# Nanobody design against a Clostridium chauvoei HTH domain-containing protein

Target sequence: MTGRVLIILRILSDKKIHTLEELSYKSEIPSSTIRRYINSFKDFGVEIESTRGPYGGYILKKFYYM

Starting nanobody, numbered sequentially along the chain: QVQLQESGGGLVQPGGSLRLSCAASGTGFTFVLAGWYRQAPGKERELVASILLTGGTHYAESVEGRFTISRDNVKNTLYLQMNSLKPEDTAMYYCRDIDVPSWGQGTQVTVSS

This is the structural model for those sequences.
């Protein structure tokens, strides 16, 4: 659990759009689990935006002092 | 099962300070993405501050510059230092971690003249 959070946030730290498939592949975490973590990140004030469509994904906007 | 226990609340005058503590029960637990939330009567629970294991922090605008979130890795304890307290900070305060799904009892903070 601890490592999964940090891996996902590290991939997102380049502030670029990453698809769910890409996040799953790079982290070796199932897509459903990543989606659950993304929702929880938002609850803790991690600013992640979601974009829809075949080329959509997740982008980290802001989290102070990362 | 990890349980989180809040403490350190109390009654304080405006301008005063309090430090809240959040102790984790159980072995093998580490705060990874953790935060303090508060809920005043009749209002929705709101995030006050959060901290990532690697040191990144976030603060609600209403507490920026007055509150400081921190962790002690040795004691496995999360803290909220609250300075320059105002009546609007009156609420029940709760700690959370991303991997602990349940809420604790909370600790009451009351700021009143």
């Amino acid at each position: 659990m601890t490592g999964r959070v940090l891996i996902i946030l590290r991939i997102l730290s380049d502030k670029k759009i990453h698809t769910l498939e890409e996040l799953s592949y790079k982290s070796e975490i199932p897509s459903s689990t990543i989606r659950r973590y993304i929702n929880s990140f938002k609850d803790f004030g991690v600013e992640i935006e979601s974009t829809r469509g075949p080329y959509g994904g997740y982008i980290l906007k802001k989290f102070y002092y990362m | 099962q990890v349980q989180l226990q809040e403490s350190g609340g109390g009654l304080v005058q405006p301008g005063g300070s309090l430090r809240l503590s959040c102790a984790a029960s159980g072995t093998g637990f580490t705060f990874v993405l953790a935060g303090w939330y508060r809920q005043a009567p009749g209002k929705e629970r709101e995030l006050v501050a959060s901290i990532l294991l690697t040191g990144g922090t976030h603060y609600a605008e209403s507490v920026e510059g007055r509150f400081t979130i921190s962790r002690d890795n040795v004691k496995n304890t999360l803290y909220l230092q609250m300075n320059s307290l105002k009546p609007e900070d009156t609420a029940m305060y709760y700690c959370r971690d991303i991997d602990v799904p349940s809420w604790g009892q909370g600790t009451q903070v009351t700021v009143s003249s």

All structures and binding effects here are computed predictions, not measurements.

## 1. V32G

Binder V32, in CDR1, rests against target T2, V5 and L6. Relative to the starting design, V32G seems to leave predicted complex formation unaffected. Glycine only grazes those residues, and some CDR2 contacts lapse. New contacts may compensate, including a salt bridge from binder D99 to target R36. The start remains the running best.

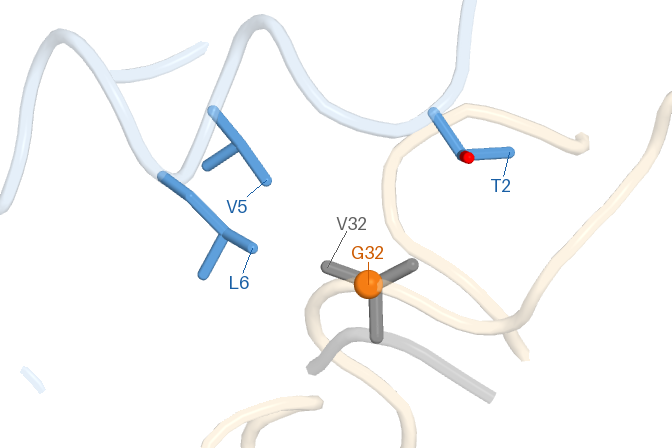
V32G beside target T2, V5 and L6, with the old side chain gray, the new one orange and target residues blue. Only one of the repeated predictions is pictured each time, with dashes for its possible hydrogen bonds; the text follows the consensus of the predictions, so the two can differ.

## 2. G35L, D97V and I98F

Binder G35 and D97 skim target F44, while I98, in CDR3, nestles among target V5, Y37, S40, F41 and F44. Together, the substitutions are predicted to make binding far worse. The variant has no reliable placement and is dropped. Added bulk or the lost charge could be responsible.

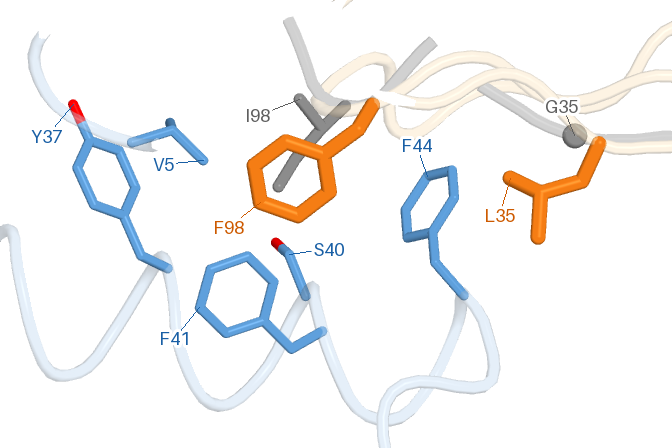
I98F and G35L with target V5, Y37, S40, F41 and F44.

## 3. T57I

Binder T57, in CDR2, forms a main-chain hydrogen bond with target Y64. With T57I in place, the binder roughly matches the running best in predicted binding. The bond disappears, but binder T54 gains contact with target L6, perhaps offsetting the loss. T57 stays.

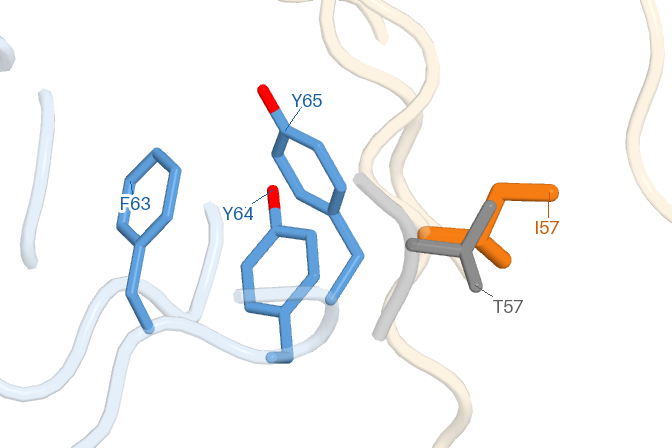
T57I near target F63, Y64 and Y65.

## 4. D97E

Binder D97 has only glancing contact with target F44. Against the running best, the computed outcome of D97E is positive for binding. The longer acidic side chain still only brushes F44, so the contacts do not explain the gain. This variant becomes the running best.

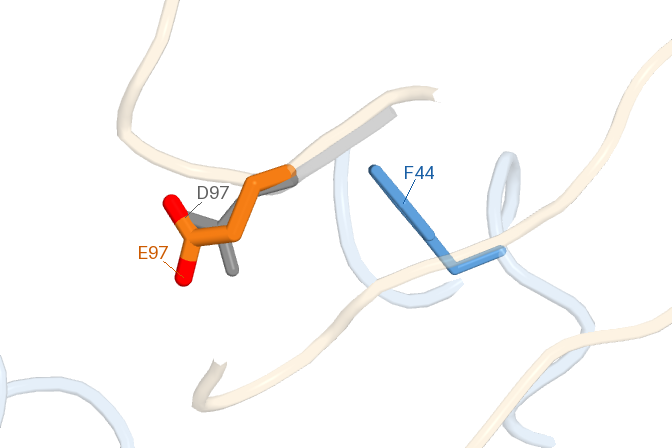
D97E near target F44.

## 5. L33E, G35H and R96M

Binder L33 lies against target F41, F44 and V46; binder R96 leans on F44, and G35 grazes it. With these substitutions, the predicted interaction is severely undermined. No dependable complex emerges, and none is kept. Burying glutamate among hydrophobic residues is plausibly costly, but its effect cannot be separated from the others.

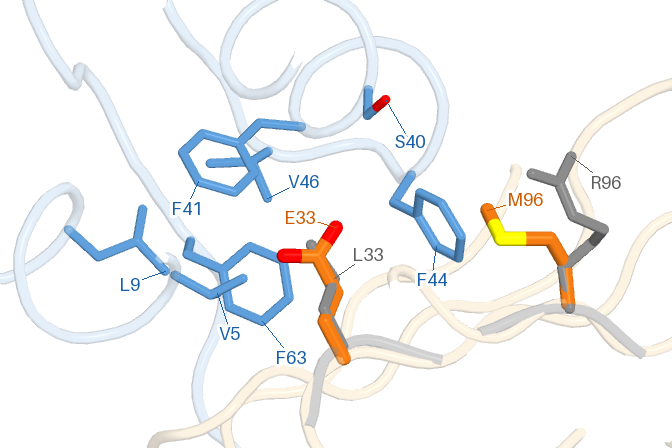
L33E and R96M laid onto the earlier design's pose, with target V5, L9, S40, F41, F44, V46 and F63.

## 6. L52Y, T57R and E97D

Binder L52 touches target L9 and F63, T57 bonds to the backbone of target Y64, and E97 skims target F44. Relative to the running best, this combination seems to strongly disfavor complex formation in the model. Its position on the target is uncertain, and it is discarded. Larger CDR2 side chains may crowd the interface, while E97D also undoes the earlier gain.

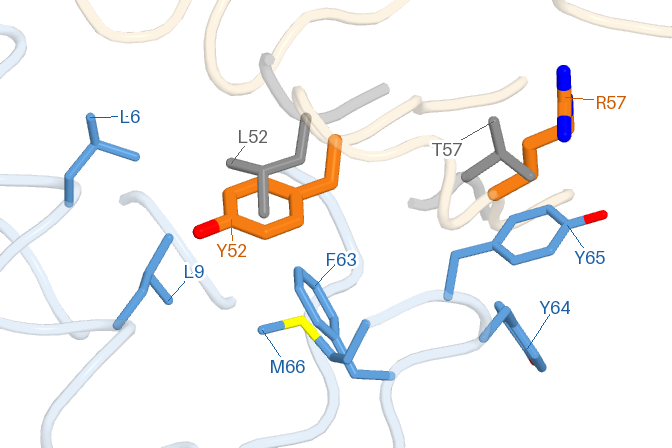
L52Y and T57R with target L6, L9, F63, Y64, Y65 and M66.

## 7. S50N, L53K and D99N

Binder S50 touches target F44 and hydrogen-bonds to its backbone. Binder L53 brushes target L6, while D99 touches target M1 and hydrogen-bonds to target Y37. These substitutions are predicted to make the nanobody bind better, and all are carried forward.

N50 bonds to the backbone of target G45 and touches target F44 and Y65. K53 stays peripheral, and N99 keeps the bond to target Y37. Binder L33 and L52 now also meet Y65, and binder T57 switches its backbone partner from Y64 to M66. This rearrangement may underlie the gain, though the variant isolates no single substitution.

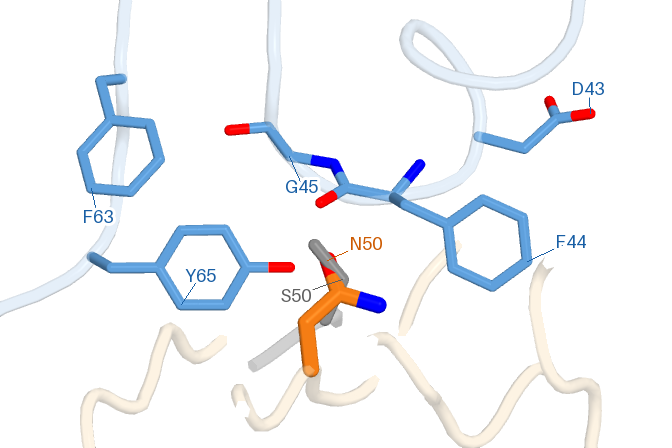
S50N with target D43, F44, G45, F63 and Y65.

## 8. L33V

Binder L33 now sits against target F41, F44 and Y65. With L33V in place, the binder is predicted to underperform the running best by a wide margin. It has no trustworthy pose, suggesting that valine is too short to reach this aromatic patch. L33 stays.

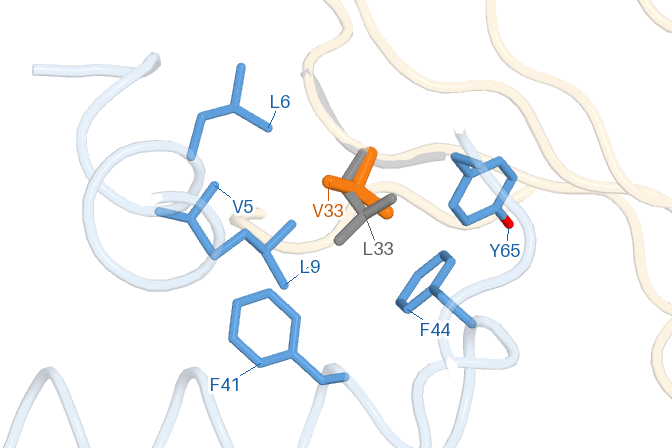
L33V with target V5, L6, L9, F41, F44 and Y65.

## 9. N50S

Binder N50 touches target F44 and Y65 and bonds to the G45 backbone. Against the running best, the computed outcome of N50S is negative for binding. Serine bonds to the F44 backbone again, binder L33 and L52 lose Y65, and binder T57 returns to Y64. Asparagine thus appears to support the rearranged interface, and it stays.

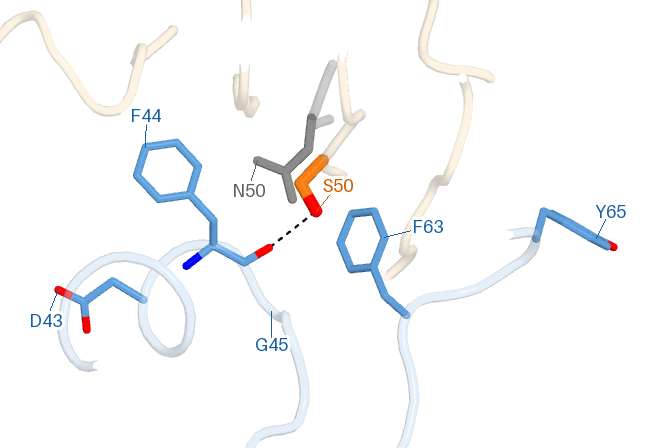
N50S with target D43, F44, G45, F63 and Y65.

## 10. L33M

Binder L33 contacts target F41, F44 and Y65. With L33M, the predicted interaction is reinforced. Methionine keeps F41 and F44 and trades Y65 for target V5 and L9. Its long, flexible side chain probably fills this hydrophobic pocket more fully. The variant becomes the running best.

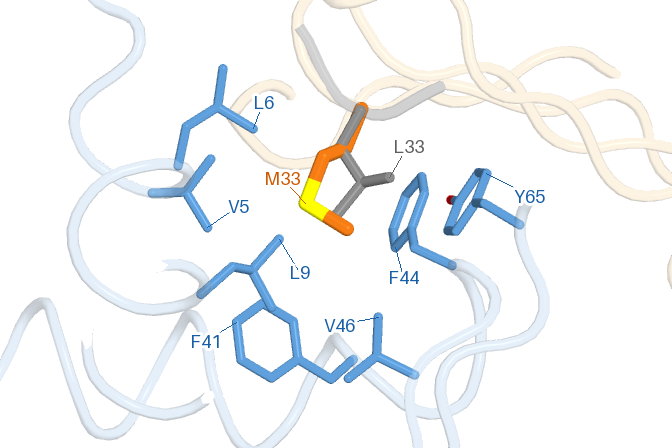
L33M with target V5, L6, L9, F41, F44, V46 and Y65.

## 11. L52V

Binder L52 rests on target F63 and Y65. Relative to the running best, L52V seems to strongly disfavor modelled complex formation. Valine keeps only Y65, binder M33 loses target F41, and binder T57 loses its bond to target M66. Leucine's reach to F63 may help seat the surrounding residues, and L52 stays.

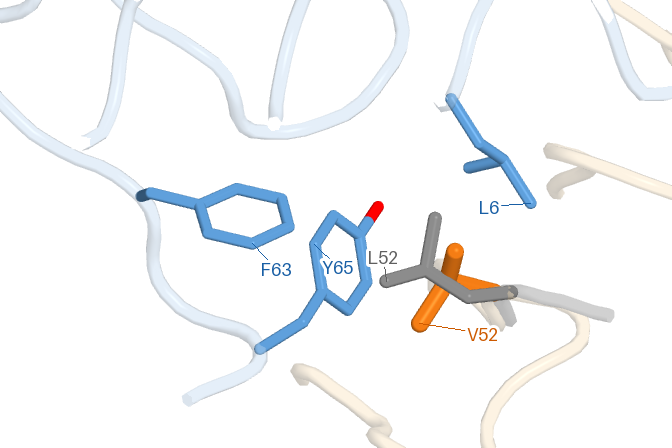
L52V with target L6, F63 and Y65.

## 12. N50S alongside M33

Binder N50 still contacts target F44 and Y65 and bonds to the G45 backbone. In this background, N50S is predicted to make binding far worse. Serine hydrogen-bonds to Y65 and the F44 backbone, but binder M33 loses target V5 and L9. Asparagine may hold the nanobody where methionine can fill its pocket, which would explain the larger penalty here. N50 stays.

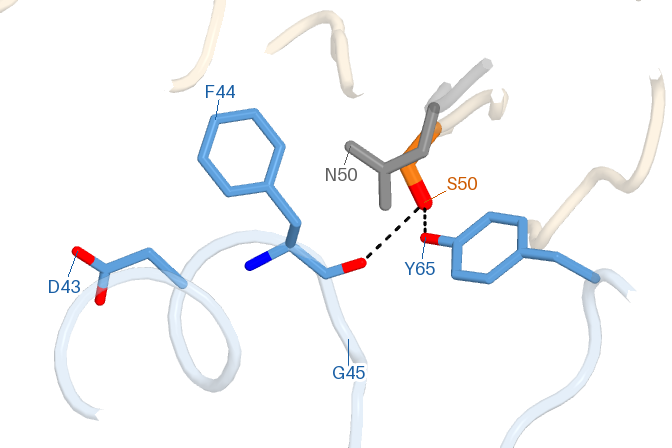
N50S with target D43, F44, G45 and Y65.

## 13. G56F

Binder G56, in CDR2, lightly touches target Y65 and M66. With G56F in place, the binder falls far short of the running best in predicted binding. The ring meets Y65, but binder N50 shifts its backbone bond from target G45 to F44, and binder T57 loses M66. Bulk here probably displaces the loop, so G56 stays.

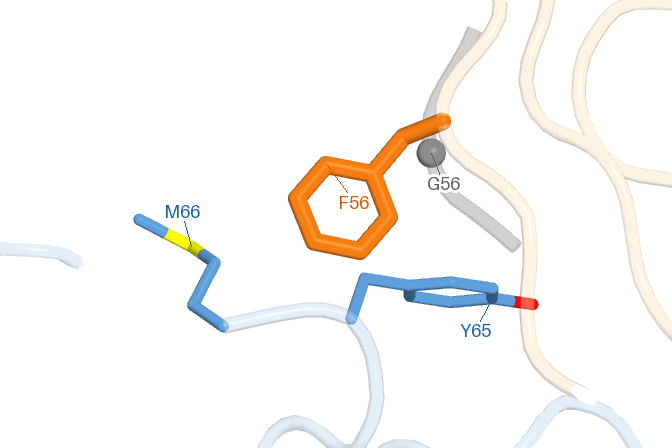
G56F beside target Y65 and M66.

## 14. E97V

Binder E97 only skims target F44. Against the running best, the computed outcome of E97V is strongly negative for binding. No reliable complex forms, which so marginal a contact does not explain. An acidic residue may help shape CDR3, and E97 stays.

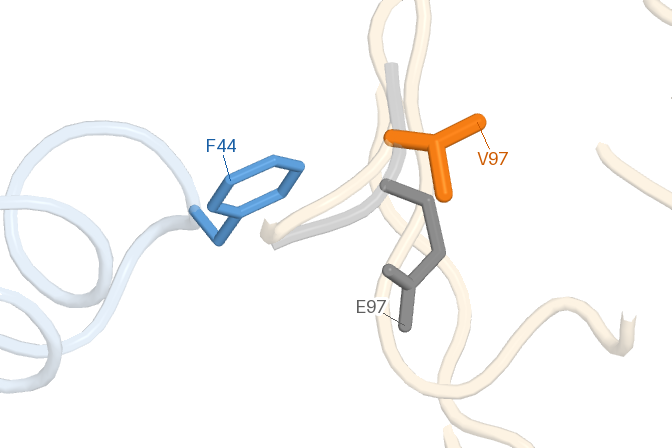
E97V near target F44.

## 15. I98V

Binder I98 fits among target V5, Y37, S40, F41 and F44. With I98V, the predicted interaction is severely undermined. Valine retains only F44, suggesting that isoleucine's extra carbon is needed to fill the pocket. I98 stays.

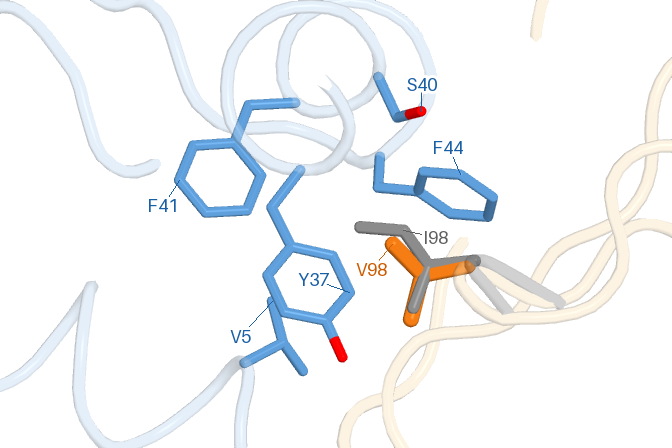
I98V with target V5, Y37, S40, F41 and F44.

## 16. N99V

Binder N99 hydrogen-bonds to target Y37. Relative to the running best, N99V seems to strongly disfavor predicted complex formation. The model cannot place this variant with confidence. Unlike aspartate and asparagine, valine has no side-chain group to make that bond, a likely reason for the loss. N99 stays.

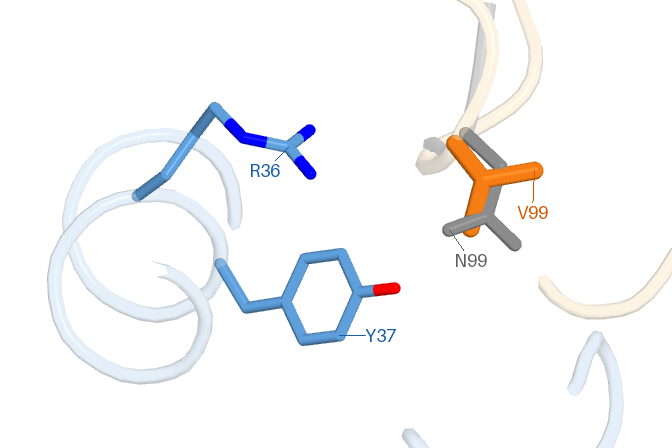
N99V near target R36 and Y37.

## The best design and what the target favors

The best design is variant 10, carrying L33M, S50N, L53K, D97E and D99N. Its interface is confidently modelled, and it is predicted to bind far better than the start.

Final sequence: QVQLQESGGGLVQPGGSLRLSCAASGTGFTFVMAGWYRQAPGKERELVANILKTGGTHYAESVEGRFTISRDNVKNTLYLQMNSLKPEDTAMYYCREINVPSWGQGTQVTVSS

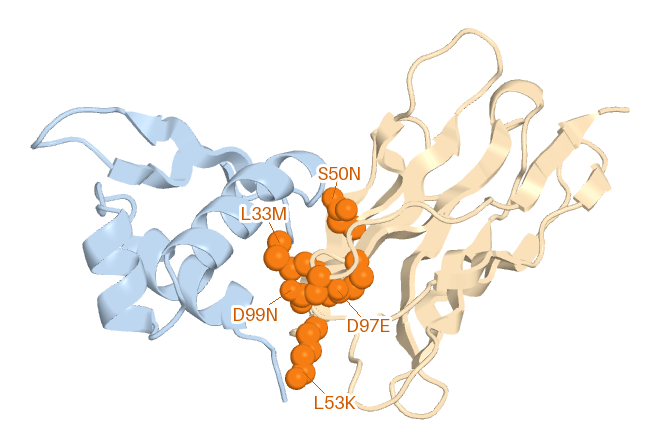
The final complex, with the target pale blue, the binder pale orange and side chains that differ from the start as orange spheres.

The predictions favor long, nonpolar side chains against the target's hydrophobic patch around V5, L9, F41 and F44, with methionine at binder position 33 and isoleucine at 98. Beside it, they favor binder L52 against target F63 and Y65, N50 bonded to the target G45 backbone, and glycine at 56. In CDR3, they favor glutamate at 97 and a hydrogen-bonding partner for target Y37 at 99.

The final model also has binder R96 against target F44, binder H58 against target Y64 and Y65, and binder framework Y37 bonded to the target D43 backbone, though none was tested alone. Binder positions 32 and 57 each tolerate a substitution in the starting design, while K53's contribution is unresolved. The predictions argue against shortening binder positions 33, 50, 52 or 98, adding bulk at 56, or replacing the polar side chains at 97 and 99 with valine.